# Substitutions in a minibinder against a DUF4132 protein

The target was a DUF4132 domain-containing protein from Actinomycetes.

Target sequence: MLVGSRDGFGLEFHLERDPELLCVDVHIGGLWVDARDNAFYPPLLVKKLKEELARYRAPIAAPAGFGSPVEALRLAEWARYGEAAPGVGDGTGEELARWVFLEWGECTDDVSVFAFPDGESVHLACRTWEGGGAAWGTVPRQEPTVVSVSRAEFVGTLERGLAVAEREWAVRLAALRAGRGEESATPGALSEGSTRVP

Starting binder: MDGRPLLKALKDFVAARSAGSPLVEQLFRNLEKAFEAYRSEYLGLSPRERRRLFGAPSEIALIGDLVEETRAALRQ

Here is the predicted structure of the unmutated complex.
Amino acid sequence: MLVGSRDGFGLEFHLERDPELLCVDVHIGGLWVDARDNAFYPPLLVKKLKEELARYRAPIAAPAGFGSPVEALRLAEWARYGEAAPGVGDGTGEELARWVFLEWGECTDDVSVFAFPDGESVHLACRTWEGGGAAWGTVPRQEPTVVSVSRAEFVGTLERGLAVAEREWAVRLAALRAGRGEESATPGALSEGSTRVP
Amino acid sequence: MDGRPLLKALKDFVAARSAGSPLVEQLFRNLEKAFEAYRSEYLGLSPRERRRLFGAPSEIALIGDLVEETRAALRQ
Repeated sequence: MLVGSRDGFGLEFHLERDPELLCVDVHIGGLWVDARDNAFYPPLLVKKLKEELARYRAPIAAPAGFGSPVEALRLAEWARYGEAAPGVGDGTGEELARWVFLEWGECTDDVSVFAFPDGESVHLACRTWEGGGAAWGTVPRQEPTVVSVSRAEFVGTLERGLAVAEREWAVRLAALRAGRGEESATPGALSEGSTRVP
Repeated sequence: MDGRPLLKALKDFVAARSAGSPLVEQLFRNLEKAFEAYRSEYLGLSPRERRRLFGAPSEIALIGDLVEETRAALRQ
């Protein structure tokens, strides 16, 4: 089940592959960025999707020093992942690096991704590590992949993706509890602080 | 401090449990060790250093819940 678009920002769910994990292919500008490992632990995925939504739900002006997505990626990558001493430069890289995106655990370790807001648009820029690992074949992609999407589409994809992830975890959690012979767990709302909304 | 060893141990354990692997108990012990090391390192940081690790408290809580649930399940 595809949410969003493979050519923009898309989340492609494979719902019946694992009784606990949730397989999700992440697509940015036609690039399948998590090809090595697409199996997420659903409570962590839900947490990360909620955090991303909180960052982008309202329109945000482009960051200070944002020029082009390619240059912004270069500066942000260096500030986020480089070994430069703190306080070097004018702070532009650090401001851009605040927009790191898709740090969703081991599945997304092979790429650096930034989602730069720009009013009603979001500019996704990403780069794979040294050819994107073994799953990427023999031709490493060293040039950035850049795509711009509307903020409404970006947020809508995150919202629908979160709804899928929450539903699929609830199903998995119920199946695990039934298989363990657990007694009724409802309603004890404060004691049920796992993946359900409080 | 580096959270990647913990997240790898988490993923290895959950995948093994899902697959019914005979290594699941060993991988759980690996997860426990990685979790305790990460939490101990975090708690040893100054308040200033902790503030620079915004995601760590919620990750510790989430993974800690899994560890406790697994311990309870193994006692049955």

All structures and changes in binding described here were computed, and none was measured.

## 1. p.Leu53Asn/p.Leu62Val

In the starting binder, Leu62 on helix 4 lay against target Pro43 and Lys47, while loop residue Leu53 made no stable contact. Predicted affinity was much higher, and this variant became the current lead. The binder shifted, and Val62 additionally reached target Tyr41 and Leu44, while Asn53 remained unengaged. The shorter valine may have seated better, although neither substitution was tested alone.

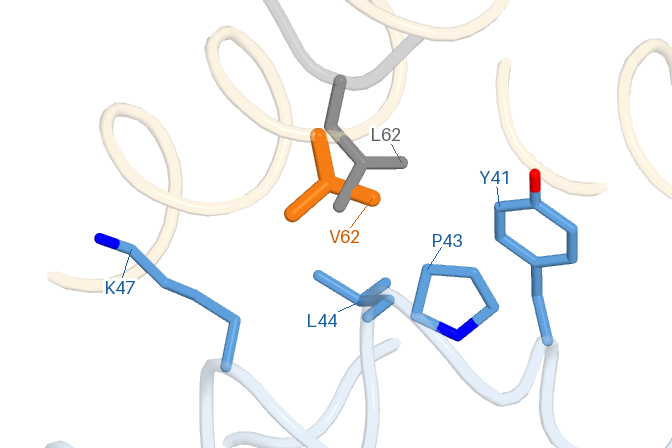
Binder p.Leu62Val, with the old side chain gray, the new one orange, and target Tyr41, Pro43, Leu44 and Lys47 blue. Throughout, dashed lines are the polar contacts of just the one model drawn; the text counts only contacts that most of the models share.

## 2. p.Leu10Val/p.Lys11Asp

On binder helix 1, Leu10 touched target Tyr41, and Lys11 formed a salt bridge with target Asp37 and a hydrogen bond to the Ala39 backbone. The calculation strongly disfavored the pair. The binder could not be placed reliably; an aspartate facing Asp37 plausibly replaced attraction with repulsion.

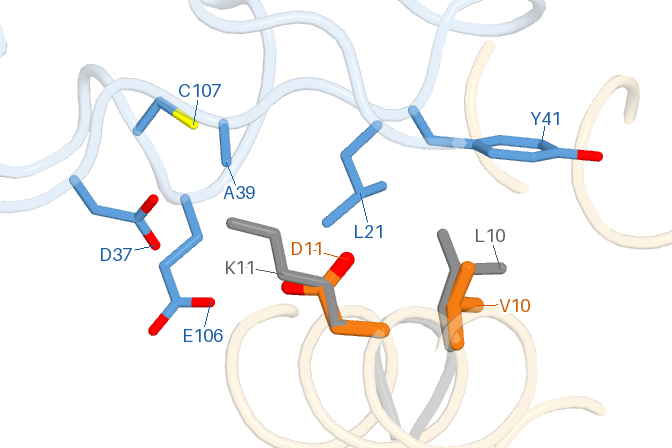
Binder p.Leu10Val/p.Lys11Asp, overlaid on the earlier pose, near target Asp37, Ala39 and Tyr41.

## 3. p.Phe54Ser

Phe54, at the start of binder helix 4, contacted target Val100. Serine was predicted to improve binding and was carried forward. It hydrogen-bonded to target Arg80, whose backbone also gained a bond from binder Arg52, suggesting that a small polar residue suited this site.

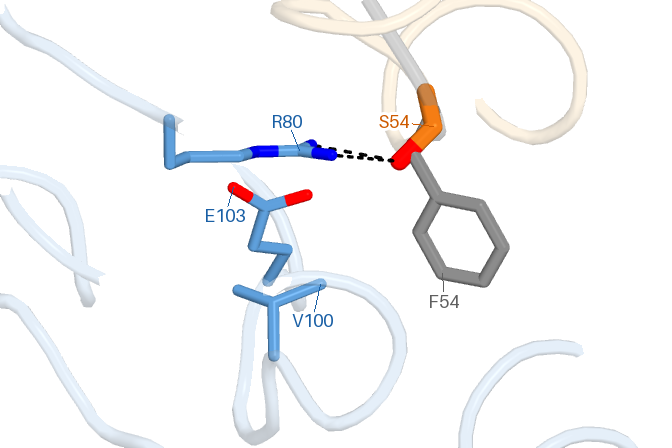
Binder p.Phe54Ser with target Arg80, Val100 and Glu103.

## 4. p.Leu66Tyr

Binder Leu66, on helix 4, rested against target Tyr41. With tyrosine, predicted affinity was far lower than for the current lead. The contact persisted, but the binder moved and its Arg17 lost a salt bridge to target Glu20, perhaps because the ring needed more room.

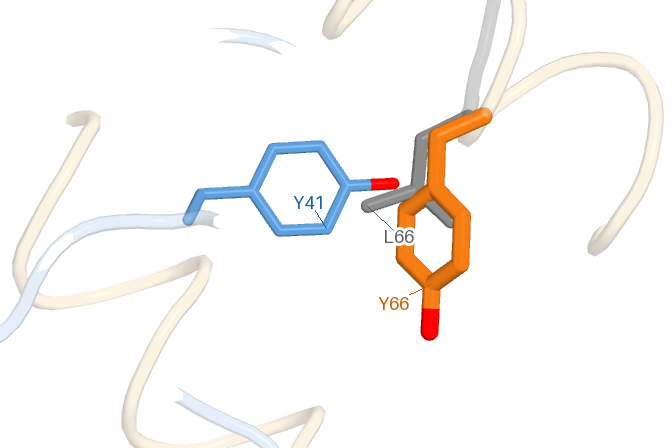
Binder p.Leu66Tyr beside target Tyr41.

## 5. p.Arg51Tyr/p.Gly55Ile

The backbones of binder Arg51 (helix 3) and Gly55 (helix 4) hydrogen-bonded to target Arg80 and Lys48, respectively. The variant was predicted to be highly deleterious. The binder shifted, and neither new residue maintained contact. Branched isoleucine may have obstructed the backbone's approach, but its effect was not isolated.

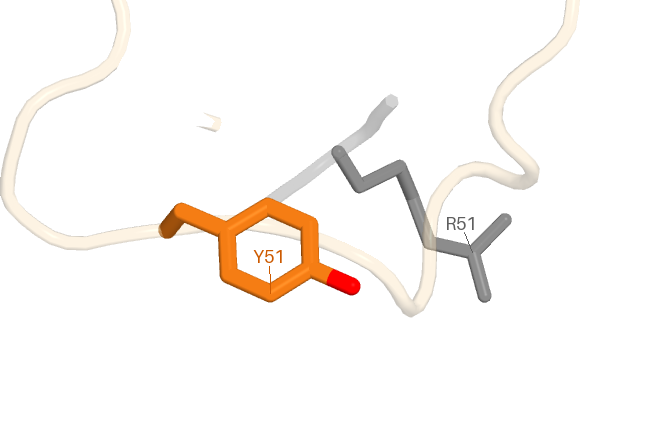
Binder p.Arg51Tyr, with the old binder overlaid on the new pose and no target residue near enough to draw.

## 6. p.Ser58Phe

Ser58, on binder helix 4, lay against target Lys47 and Lys48 and hydrogen-bonded to Glu51. Phenylalanine was predicted to impair binding severely. It touched both lysines but could not make the hydrogen bond, and binder Arg52 lost its bonds to the target backbone. Added bulk and the missing hydroxyl probably both mattered.

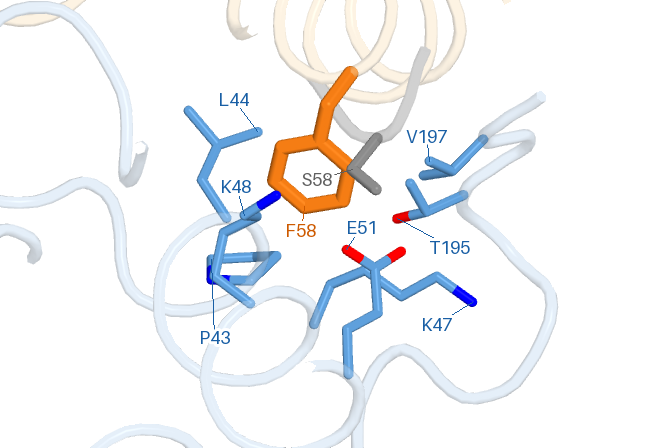
Binder p.Ser58Phe with target Lys47, Lys48 and Glu51.

## 7. p.Leu7Lys/p.Gly55Asp

Binder Leu7, on helix 1, touched target Glu106, while the Gly55 backbone bonded to target Lys48. The pair was predicted to be neutral and was not retained. Lys7 and Asp55 formed salt bridges with target Asp109 and Arg80, respectively, but Asp55 also approached target Glu103. That repulsion may have offset the gains.

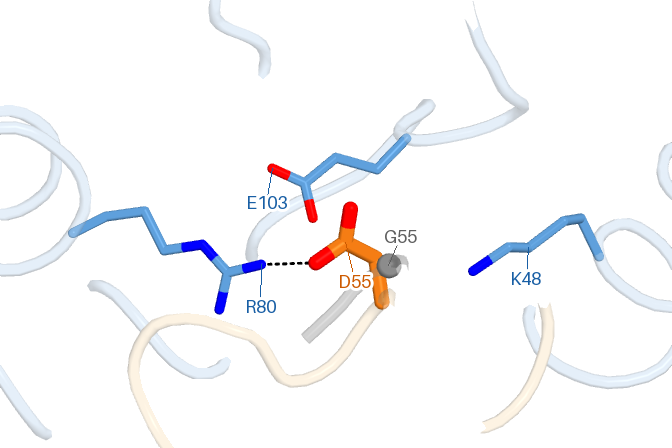
Binder p.Gly55Asp among target Lys48, Arg80 and Glu103.

## 8. p.Ser54Gln/p.Gly55Asp

The same aspartate was combined with replacement of binder Ser54, a hydrogen-bond partner of target Arg80. Predicted affinity was lower. Gln54 only grazed Arg80, and Asp55 sat near target Glu103 without a salt bridge, probably leaving the repulsion uncompensated.

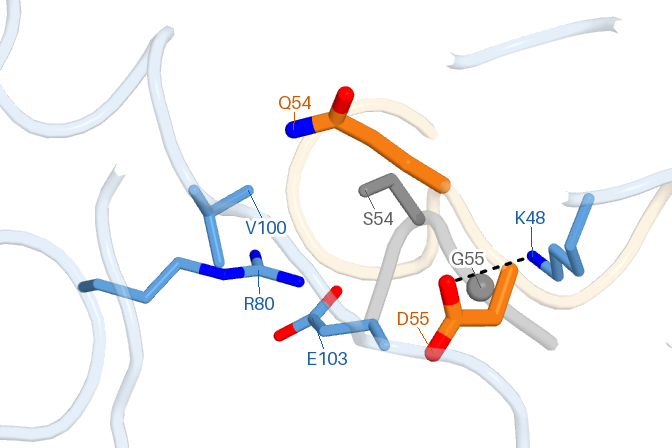
Binder p.Ser54Gln/p.Gly55Asp with target Lys48, Arg80 and Glu103.

## 9. p.Val14Lys/p.Arg17Lys

On binder helix 1, Val14 touched target Glu20, while Arg17 formed a salt bridge with it and contacted target Leu176. The calculation heavily disfavored the variant. Both lysines paired with Glu20, so the contacts did not readily explain the loss.

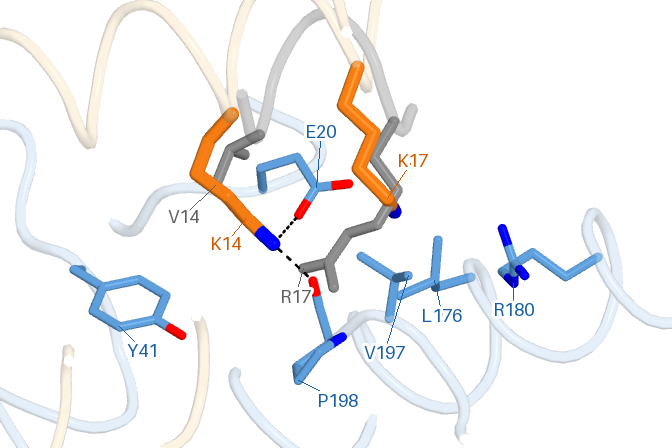
Binder p.Val14Lys/p.Arg17Lys near target Glu20, Leu176, Val197 and Pro198.

## 10. p.Lys11Tyr

Binder Lys11 lay along target Leu21 while bonding to Asp37 and Ala39. Tyrosine gave much lower predicted affinity. In a shifted pose it merely brushed target Tyr41, which suggested that the lysine's charged tip had anchored helix 1.

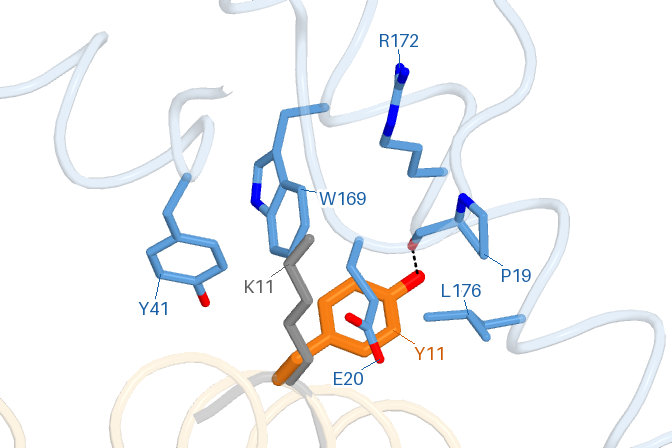
Binder p.Lys11Tyr near target Glu20 and Tyr41, with the old binder overlaid on the new pose.

## 11. p.Arg52Met

Arg52, on binder helix 3, hydrogen-bonded to the target backbone at Ala79, Arg80 and Gly82. Methionine left predicted affinity essentially unchanged, and the current lead was kept. Met52 still lay against Arg80 and bonded to it through its own backbone. As the binder shifted, its Arg48 gained a salt bridge to target Glu94, possibly compensating for the lost bonds.

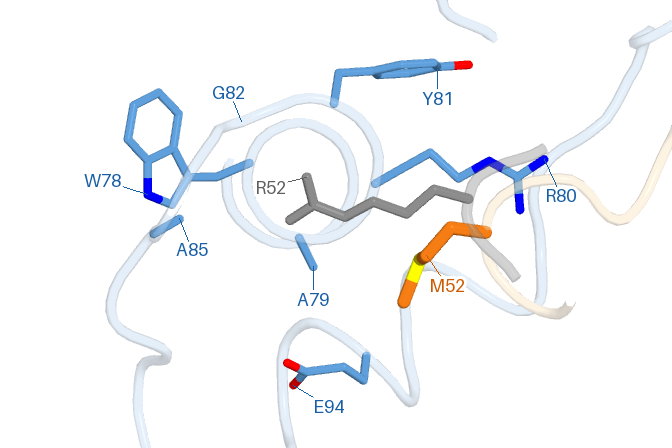
Binder p.Arg52Met with target Ala79, Arg80, Gly82 and Glu94.

## 12. p.Ser58His

Histidine replaced binder Ser58, which contacted target Lys47, Lys48 and Glu51. A large impairment of binding was predicted. His58 retained only Lys47, and binder Gly55 lost its bond to Lys48. As with phenylalanine, the ring appeared too large, despite being polar.

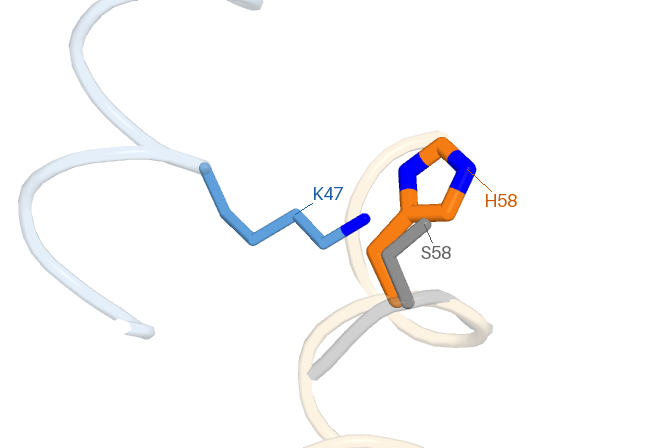
Binder p.Ser58His beside target Lys47, with the old binder overlaid on the new pose.

## 13. p.Glu59Tyr

In the current lead, Glu59 on helix 4 touched target Leu44. The substitution was predicted to be neutral and was not adopted. Tyr59 kept that contact and hydrogen-bonded to the backbone of target Gly105; the added contact brought no evident benefit.

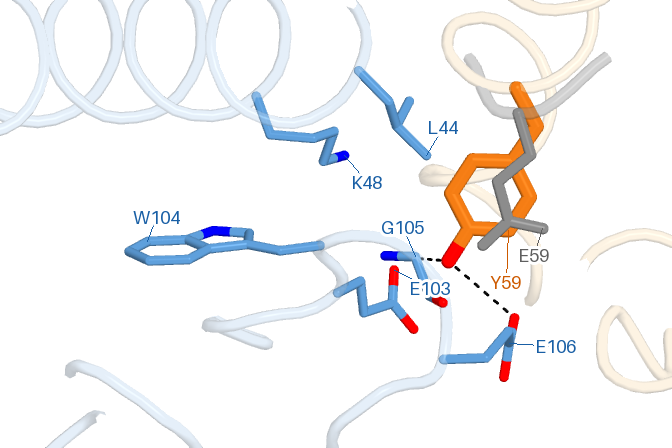
Binder p.Glu59Tyr with target Leu44 and Gly105.

## 14. p.Lys11Trp

Tryptophan replaced binder Lys11, the salt-bridge partner of target Asp37. Predicted affinity was sharply lower. The binder adopted a different pose, with Trp11 against target Glu20, Trp169 and Leu176. These contacts apparently could not replace the charge pair.

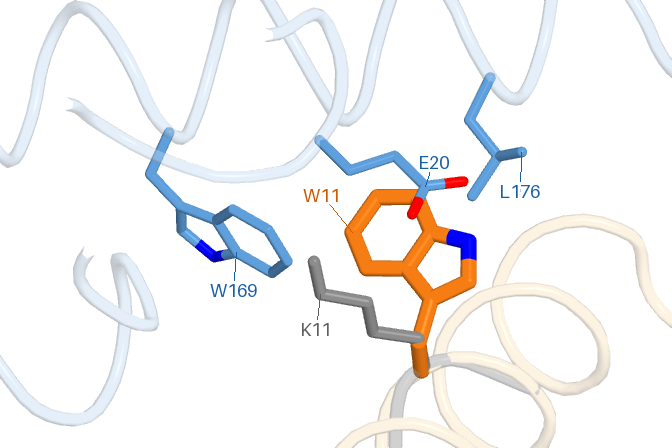
Binder p.Lys11Trp with target Glu20, Trp169 and Leu176, the old binder overlaid on the new pose.

## 15. p.Val14Tyr

Binder Val14, adjoining target Glu20, was replaced alone. Tyrosine was predicted to be strongly deleterious. It contacted target Glu20 and Tyr41, but the binder was displaced. Together with the lysine variant, this suggested a preference for a compact side chain.

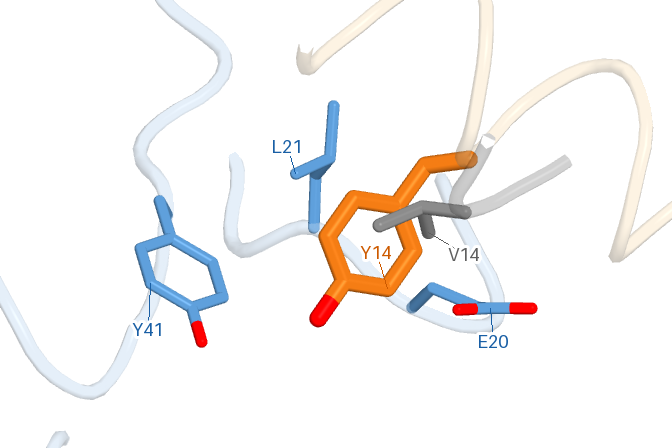
Binder p.Val14Tyr with target Glu20, Leu21 and Tyr41.

## 16. p.Arg17Val/p.Leu66Val

Binder Arg17 paired with target Glu20, and binder Leu66 touched target Tyr41. The two valines were markedly disfavored by the calculation. Val66 still reached Tyr41, while Val17 contacted target Arg180, Pro187 and Leu190. Loss of the salt bridge was a likely contributor, though the substitutions were not separated.

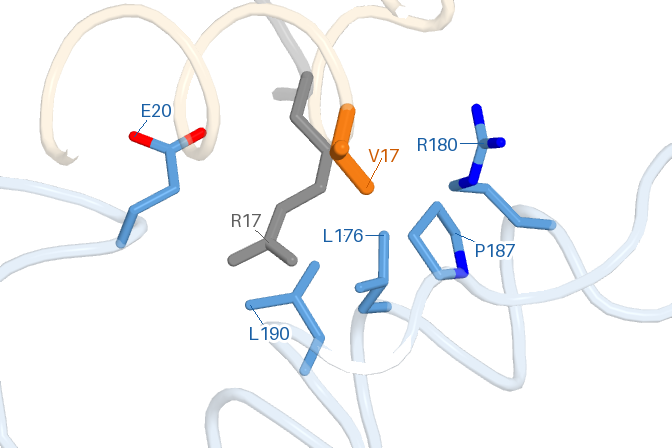
Binder p.Arg17Val near target Glu20, Arg180, Pro187 and Leu190.

## 17. p.Leu7Phe

Binder Leu7 touched only target Glu106. Phenylalanine was predicted to be beneficial and joined the current lead. It additionally reached target Leu44 and Gly105, probably covering surface that leucine had left open.

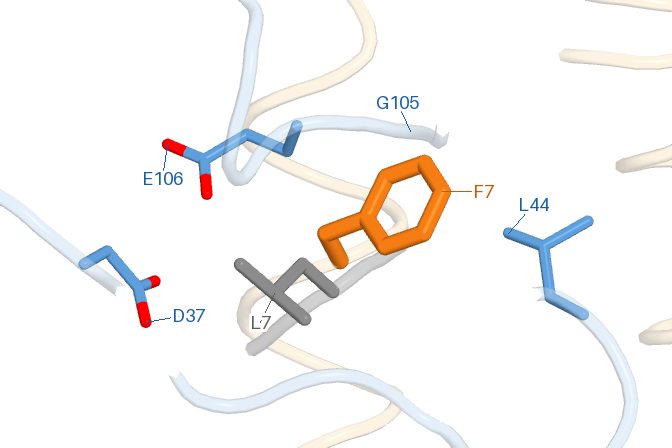
Binder p.Leu7Phe with target Leu44, Gly105 and Glu106.

## Final design and target preferences

The best design carried p.Leu7Phe/p.Leu53Asn/p.Phe54Ser/p.Leu62Val, and its predicted affinity was much higher than that of the starting binder.

Final sequence: MDGRPLFKALKDFVAARSAGSPLVEQLFRNLEKAFEAYRSEYLGLSPRERRRNSGAPSEIAVIGDLVEETRAALRQ

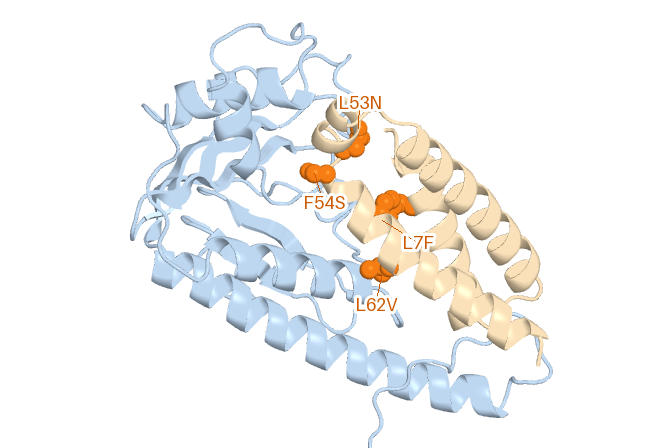
The final complex, with the target pale blue, the binder pale orange and side chains differing from the start as orange spheres.

The predictions favored an interface carried mainly by binder helices 1 and 4. Aliphatic Leu10, Val14, Val62 and Leu66 surrounded target Tyr41, and aromatic Phe7 extended the packing at target Leu44. Positively charged binder Lys11 and Arg17 met target Asp37 and Glu20, with the clearest evidence for Lys11. Small binder residues were preferred at the start of helix 4: Ser54 facing target Arg80 and Glu103, Gly55 beside target Lys48, and Ser58 bonded to target Glu51.

Binder positions 52 and 59 tolerated the substitutions tried. The calculations argued against replacing Lys11 or placing rings at positions 14, 58 or 66, and showed no advantage in variants with an acidic residue at position 55, next to target Glu103.